Designing an antibody Fv against a PC4-domain protein

The target is the transcriptional coactivator p15 (PC4) C-terminal domain-containing protein from Bacillota: MEFEIYKHIAAISKPNNGWTKELNYISWDSREPVYDLRTWNEDHTKMGKGVTITAGEMVRLKEVLEGMRVL

The starting Fv, numbered sequentially along each chain, is: VH: EVQLVESGGGLVKPGGSLRLSCAASGFKFKYLLMHWVRQAPGKGLEWVSSISQGGSGTYYADSVKGRFTISRDNSGNSLFLQMNSLRVEDTAVYYCARVLFRYSRAKGGSYHFNWGQGTLVTVSS VL: QSVLTQTPSASGTPGQRVTISCSGSRSNSGFSILYWFQQFPGAAPQLLIYRSTNRPSGVPARFSGSKSDTSASLAISGLRSEDEAHYYCAASDIFRSYYVFGGGTKVTVL

Computed backbone of the complex, before any changes:
Amino acid sequence: MEFEIYKHIAAISKPNNGWTKELNYISWDSREPVYDLRTWNEDHTKMGKGVTITAGEMVRLKEVLEGMRVL
Amino acid sequence: EVQLVESGGGLVKPGGSLRLSCAASGFKFKYLLMHWVRQAPGKGLEWVSSISQGGSGTYYADSVKGRFTISRDNSGNSLFLQMNSLRVEDTAVYYCARVLFRYSRAKGGSYHFNWGQGTLVTVSS
Amino acid sequence: QSVLTQTPSASGTPGQRVTISCSGSRSNSGFSILYWFQQFPGAAPQLLIYRSTNRPSGVPARFSGSKSDTSASLAISGLRSEDEAHYYCAASDIFRSYYVFGGGTKVTVL
Repeated sequence: MEFEIYKHIAAISKPNNGWTKELNYISWDSREPVYDLRTWNEDHTKMGKGVTITAGEMVRLKEVLEGMRVL
Repeated sequence: EVQLVESGGGLVKPGGSLRLSCAASGFKFKYLLMHWVRQAPGKGLEWVSSISQGGSGTYYADSVKGRFTISRDNSGNSLFLQMNSLRVEDTAVYYCARVLFRYSRAKGGSYHFNWGQGTLVTVSS
Repeated sequence: QSVLTQTPSASGTPGQRVTISCSGSRSNSGFSILYWFQQFPGAAPQLLIYRSTNRPSGVPARFSGSKSDTSASLAISGLRSEDEAHYYCAASDIFRSYYVFGGGTKVTVL
């Protein structure tokens, strides 16, 4: 498995045992980059489960988030 | 092999304009944020501007806001900095830069932070 | 903007340990990435340390980074004449929209 992180967009959690939940723009195995939300260890060599988010999905997600209150 | 080559520097009078270019090769330019960083003679490094991969997000240091415009041409693998209303304090070597984290099983993970060799801008009367 | 402060110079003899500090207005909250760069005269900077403590592949182990609540440090163990250079710390915010550089430290090998 190979990957390239093109942009670290944000950590959305404080570290928990050295792991943070992050939003990144990332290429998996030389594929076209996607947005990705998952947990990572401190040096980005290990990852938890997460989801990939296409550019279209990110546009829609941004619209949804702008229209909501955090409950 | 990653290469970043800046050009367009030169001597200009205060109030004048210059356009800098950075030719990129050896990486997928269109996927990366790109940056301009400058260094005045005998001084430290100063971040100047950054641009998102699609070009819609542009960011500037307060010292250059309203005078400098960053842009990119992803089809031509080129980054630009339009510098207007130049001042003596804008005199510096200007670098373009990129940052990428890469992981492979063979090499592990590492950041790749690459700079060009720079182009000199001199603003004097 | 002067967010990162470095001492202007440090010196040592070959084989000694030299430590350079970098301090900001607030310790990193876990949302900023701190870098160290080495710059030789007439050359562009080169990355030595990322995320305060991590060494890229190819950087000698005698370079190490550490951090505390209020500052970060770069240490050069086993100082060599080729280590004479300027060293800069730099930080990015959580969105990586811009970078702040320290003023630089000139390391002299006596």

All structures and binding effects here are computed predictions, not measurements.

Problem. The starting design is our first baseline. In CDR-H1, VH Leu33 rests against target Lys7. Would the VH Leu33→Glu variant be predicted to bind less well?

Solution. No, it is predicted to bind better, and it becomes the baseline. Glutamate keeps the contact and adds a salt bridge, probably gaining because it complements the lysine's charge as leucine cannot.

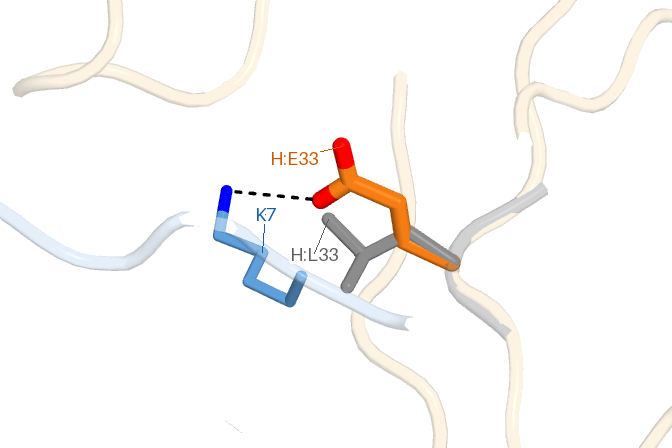
VH Leu33→Glu beside target Lys7, with the old side chain gray, the new one orange and target residues blue. In every panel, a dashed line is a polar contact in that particular model; the text counts only contacts that most of the models share.

Problem. VL Ser97, in CDR-L3, hydrogen-bonds to the same target lysine. Would VL Ser97→Asp help or hurt the modelled interaction?

Solution. Neither, really, so the baseline stays. A salt bridge replaces the hydrogen bond, perhaps adding little because VH Glu33 already pairs with that charge.

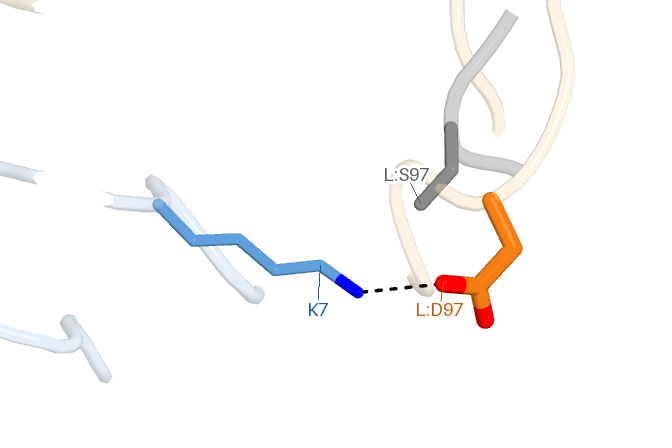
VL Ser97→Asp beside target Lys7.

Problem. In CDR-H3, VH Tyr103 lies against target Phe3 and Thr45 and shares a backbone hydrogen bond with Phe3. Does VH Tyr103→Leu loosen the predicted hold?

Solution. Yes, greatly, and we keep tyrosine. Leucine preserves both interactions with Phe3 but loses Thr45, and a salt bridge from VL Lys67 to target Glu42 disappears. A broad aromatic ring seems to span this site better.

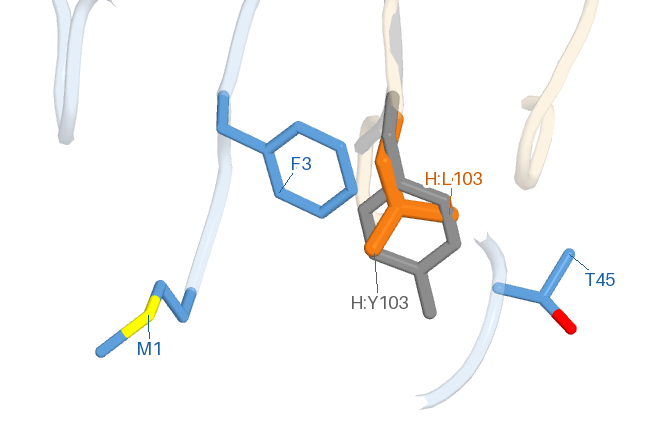
VH Tyr103→Leu with target Met1, Phe3 and Thr45.

Problem. VH Leu32 (CDR-H1) touches target Tyr6, and VH Gln53 (CDR-H2) target Tyr25. VL Arg51 (CDR-L2) hydrogen-bonds to target His44 and the Glu42 backbone, and VL Ser97 to target Lys7. Does VH Leu32→Asp + VH Gln53→Ile + VL Arg51→Phe + VL Ser97→Asp reduce predicted affinity?

Solution. Yes, it seems to fall sharply, and the baseline stands. The model cannot place this variant reliably, so its contacts are unknown. VL Asp97 was harmless alone, which casts suspicion on the other three without separating them.

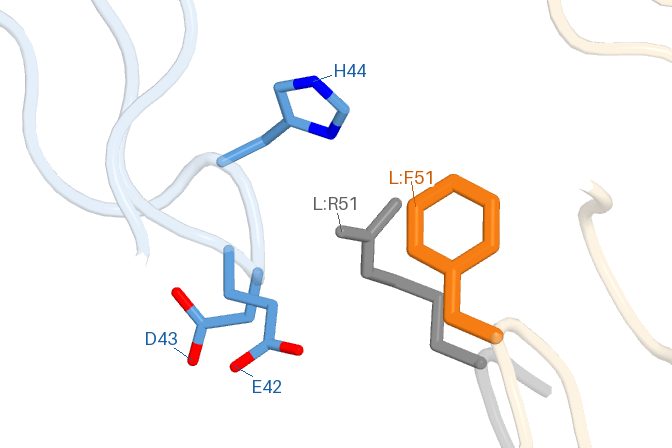
VL Arg51→Phe, laid onto the baseline's pose, near target Glu42, Asp43 and His44.

Problem. In CDR-L1, VL Gly30 grazes target Ala11 and VL Ile33 has no consistent partner. In CDR-L3, VL Ile94 leans on target His8. Would VL Gly30→Glu + VL Ile33→Tyr + VL Ile94→Ser be expected to bind less well?

Solution. No, the prediction improves, and all three enter the baseline. VL Tyr33 now meets His8. VL Ser94 keeps its His8 contact and adds hydrogen bonds to target Lys7 and the His8 backbone, while VL Glu30 makes no lasting contact. Fuller engagement around His8 may explain the gain, though no mutation is isolated.

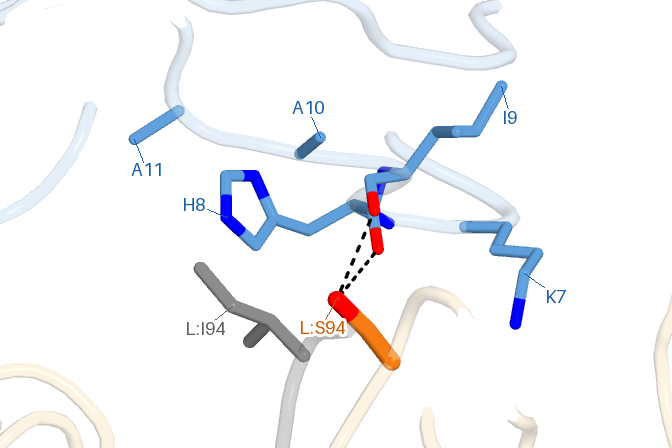
VL Ile94→Ser beside the target stretch from Lys7 to Ala11.

Problem. VH Gly109, in CDR-H3, only brushes target Thr45. Would VH Gly109→Leu help or hurt predicted binding?

Solution. Hurt, so glycine stays. Leucine does settle against Thr45, but VL Asn54 loses target Asp43, and VL Ser94 loses its Lys7 bond and His8 packing. Added bulk here may nudge the VL loops out of place.

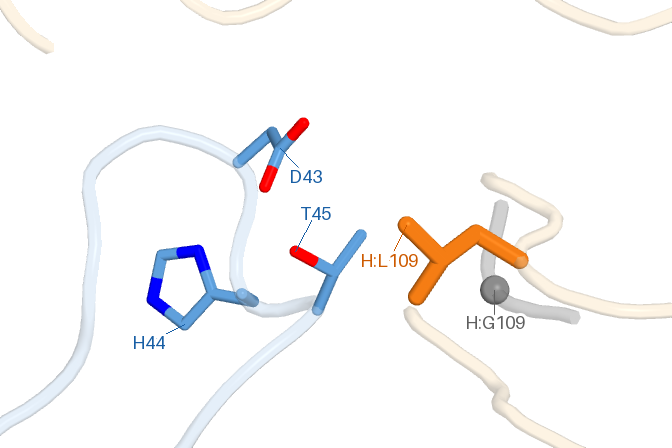
VH Gly109→Leu near target Asp43, His44 and Thr45.

Problem. VH Tyr103 spans target Phe3 and Thr45, VH Ser104 touches target Glu2, and VH Gly109 skims Thr45. VL Arg51 now bonds with target Glu22 as well as Glu42 and His44. Does VH Tyr103→Gln + VH Ser104→Lys + VH Gly109→Gln + VL Arg51→Thr weaken the modelled grip?

Solution. Yes, it weakens, and none is kept. VH Lys104 forms a salt bridge with Glu2, and VH Gln109 bonds to the target backbone at Asp43 and His44. But VH Gln103 misses Thr45, and VL Thr51 replaces none of the arginine's interactions. These losses plausibly outweigh the gains.

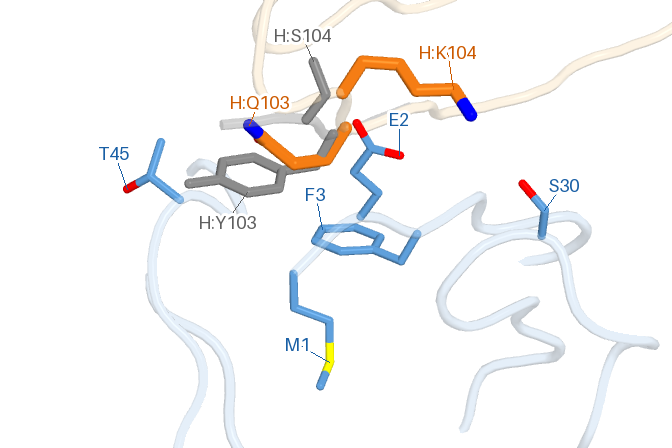
VH Tyr103→Gln + VH Ser104→Lys near target Glu2, Phe3 and Thr45.

Problem. VH Tyr31 (CDR-H1) covers target Tyr6, Glu32 and Pro33, and VH Glu33 pairs with target Lys7. VH Leu100 (CDR-H3) touches Tyr6, and VL Phe95 (CDR-L3) grazes target Ile9. Does VH Tyr31→Phe + VH Glu33→Asn + VH Leu100→Tyr + VL Phe95→Leu reduce computed affinity?

Solution. Yes, it drops steeply, and the baseline holds. VH Phe31 keeps its partners and VH Tyr100 adds target Glu4, but VH Asn33 cannot form the salt bridge, and VL Ser94 lets go of target Lys7 and His8. Weaker anchoring there is a likely contributor.

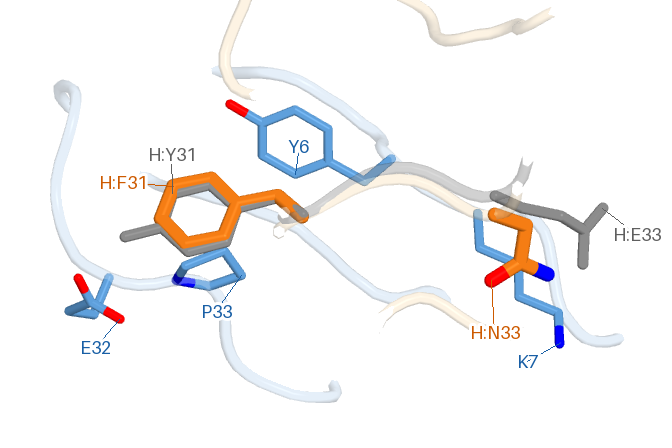
VH Tyr31→Phe + VH Glu33→Asn with target Tyr6, Lys7, Glu32 and Pro33.

Problem. VH Phe101, in CDR-H3, nestles among target Phe3, Ile5 and His44, with a backbone hydrogen bond to Ile5. Would the VH Phe101→Glu variant be predicted to bind less well?

Solution. Yes, less well, so the baseline is unchanged. The binder shifts, leaving glutamate only glancing contacts, while VH Tyr103 abandons target Phe3 and Thr45 to take over Ile5 and His44. In this setting, the phenylalanine apparently keeps the loop aligned with the target strand.

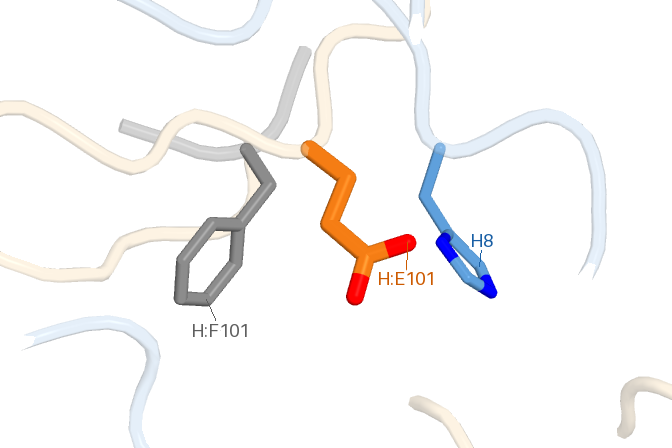
VH Phe101→Glu near target His8, with the old binder laid onto the new pose.

Problem. VH Leu32 touches target Tyr6, and VH Tyr103 target Phe3 and Thr45. VH Tyr111 (CDR-H3) and VL Phe95 just reach target His44 and Ile9, respectively. Would VH Leu32→Arg + VH Tyr103→Asp + VH Tyr111→Leu + VL Phe95→Val help or hurt the predicted interaction?

Solution. Hurt, badly, and we discard them. VH Arg32 keeps Tyr6, but the binder moves, VH Asp103 sits near the like-charged target Glu4, and VH Arg102 loses its salt bridge to that residue. Repulsion and the missing ring at VH 103 may both contribute.

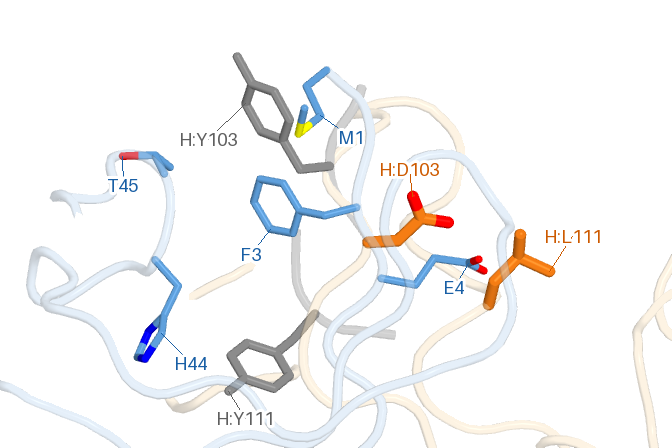
VH Tyr103→Asp + VH Tyr111→Leu near target Phe3, Glu4, His44 and Thr45.

Problem. VH Phe101 bonds to the target Ile5 backbone, and VH Arg105 (CDR-H3) brushes target Met1. VL Tyr33 and VL Ser94 both engage target His8. Does VH Phe101→Pro + VH Arg105→Ile + VL Tyr33→Pro + VL Ser94→Asn loosen the modelled hold?

Solution. Yes, severely, and the baseline remains. No trustworthy arrangement emerges, so any reason is conjecture. Proline lacks the backbone NH used in strand pairing, and two prolines could distort their loops.

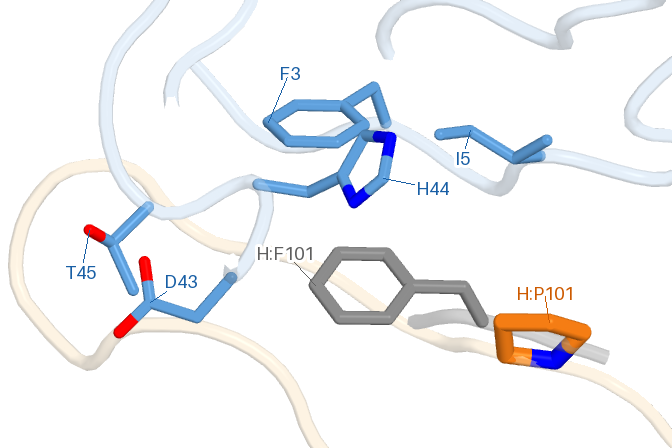
VH Phe101→Pro near target Phe3, Ile5 and His44.

Problem. VL Tyr33 sets its ring against target His8. Does VL Tyr33→Phe reduce predicted affinity?

Solution. No, it seems steady, and tyrosine stays. Phenylalanine makes the same contact, suggesting that the hydroxyl contributes little in this baseline.

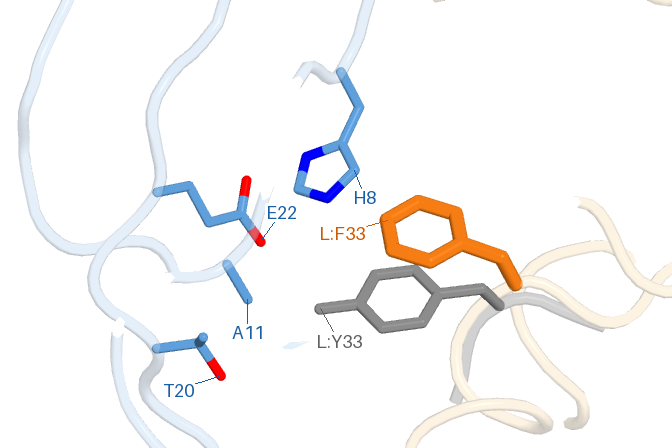
VL Tyr33→Phe with target His8, Ala11, Thr20 and Glu22.

Problem. VH Tyr31 covers target Tyr6, Glu32 and Pro33. VH Phe101 meets target Phe3, Ile5 and His44, and VH Gly109 skims target Thr45. Would VH Tyr31→Arg + VH Phe101→Tyr + VH Gly109→His be expected to bind less well?

Solution. Yes, far less well, so none is adopted. VH Arg31 gains a salt bridge to Glu32, VH Tyr101 bonds to the His44 backbone, and VH His109 presses on Thr45. Meanwhile, VH Tyr103 loses Thr45 and VL Ser94 no longer packs against target His8. Crowding at VH 109 is possible, but the contacts hardly explain so large a drop.

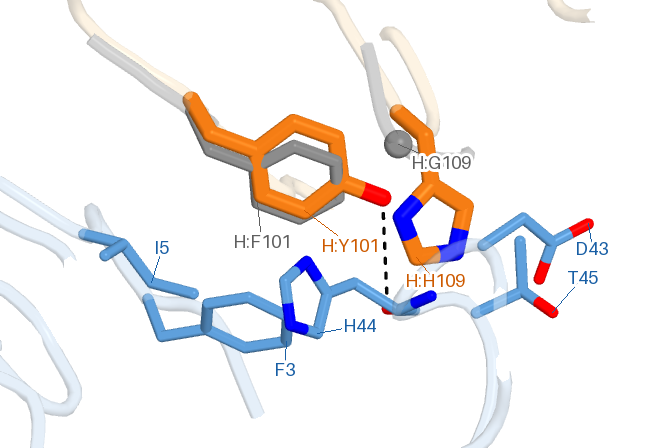
VH Phe101→Tyr + VH Gly109→His near target Phe3, Ile5, His44 and Thr45.

Problem. VH Arg102 forms a salt bridge with target Glu4, and VH Tyr103 spans target Phe3 and Thr45. VH Gly109 and VL Phe95 lightly touch target Thr45 and Ile9, respectively. Would VH Arg102→Asp + VH Tyr103→Phe + VH Gly109→Ser + VL Phe95→Leu help or hurt computed binding?

Solution. Neither, really, and the baseline stays. VH Phe103 preserves the tyrosine's contacts, VH Ser109 remains peripheral, and VL Leu95 meets target Ala10. VH Asp102 still touches Glu4 without the salt bridge, so that bridge seems dispensable, unless the other mutations compensate.

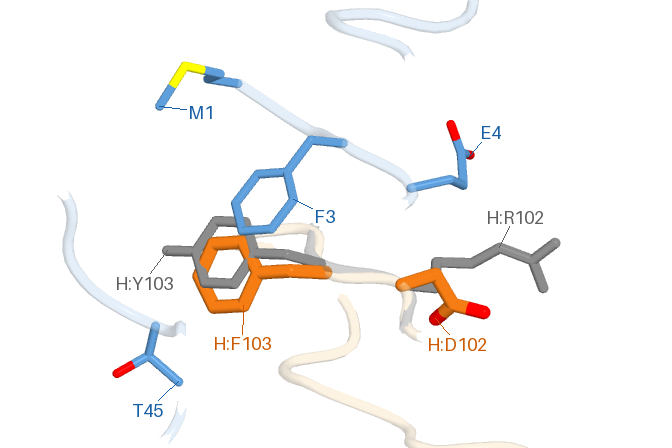
VH Tyr103→Phe + VH Arg102→Asp with target Phe3, Glu4 and Thr45.

Problem. VH Phe101 sits among target Phe3, Ile5 and His44. In CDR-L2, VL Asn54 touches target Asp43, while VL Thr53 has no regular partner, nor does VL Ser92 in CDR-L3. Does VH Phe101→Glu + VL Thr53→Lys + VL Asn54→Phe + VL Ser92→Asp reduce the predicted hold?

Solution. No, the predicted hold becomes firmer, and all four are kept. This time VH Glu101 retains the Ile5 backbone bond and hydrogen-bonds to His44. VL Lys53 forms a salt bridge with target Glu42, and VL Phe54 covers Glu42 and Asp43, although VL Arg51 gives up its bonds to Glu42 and target Glu22. VL Asp92 has no steady contact. Since VH Glu101 alone was unfavorable, the VL mutations appear to compensate, perhaps by securing the target's acidic loop.

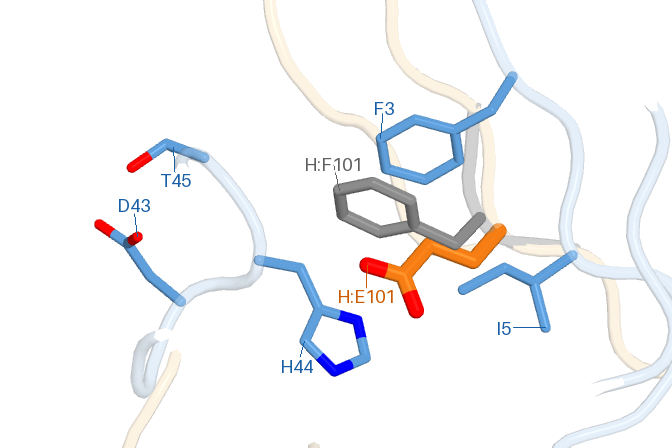
VH Phe101→Glu with target Phe3, Ile5, Asp43, His44 and Thr45.

This baseline is the best design overall, with a confidently modelled interface and far better predicted binding than the start: VH: EVQLVESGGGLVKPGGSLRLSCAASGFKFKYLEMHWVRQAPGKGLEWVSSISQGGSGTYYADSVKGRFTISRDNSGNSLFLQMNSLRVEDTAVYYCARVLERYSRAKGGSYHFNWGQGTLVTVSS VL: QSVLTQTPSASGTPGQRVTISCSGSRSNSEFSYLYWFQQFPGAAPQLLIYRSKFRPSGVPARFSGSKSDTSASLAISGLRSEDEAHYYCAADDSFRSYYVFGGGTKVTVL

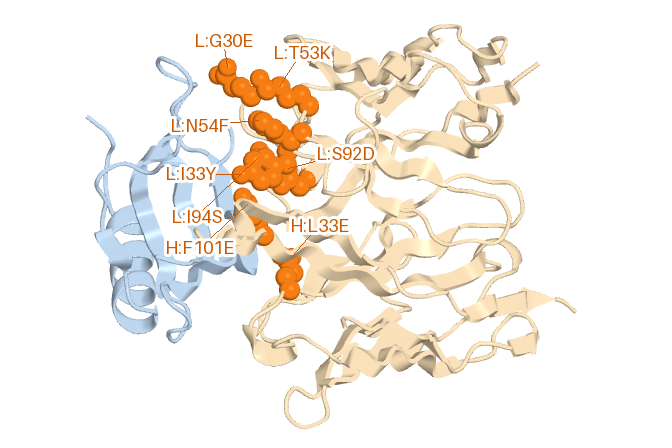
The final complex, with the target pale blue, the binder pale orange and side chains that differ from the start as orange spheres.

What does this target want? The predictions favor a CDR-H3 whose backbone pairs with target Phe3 and Ile5 through VH 103 and VH 101, with an aromatic side chain at VH 103 reaching target Thr45. VH 101 suits phenylalanine, or glutamate when accompanied by the last step's VL mutations. They also favor an acid at VH 33 for target Lys7 and a ring at VL 33 beside target His8, while VH Tyr31, Leu32 and Leu100 pack around target Tyr6. Along the target loop from Glu42 to His44, the favored combination is VL Arg51, Lys53 and Phe54, offering positive charge, hydrogen bonding and an aromatic surface.

The predictions argue against a nonaromatic residue at VH 103, bulk at VH 109 and, more tentatively, prolines at contact positions or removal of VL Arg51. Extra salt bridges help only sometimes, so each new contact needs weighing against what it displaces.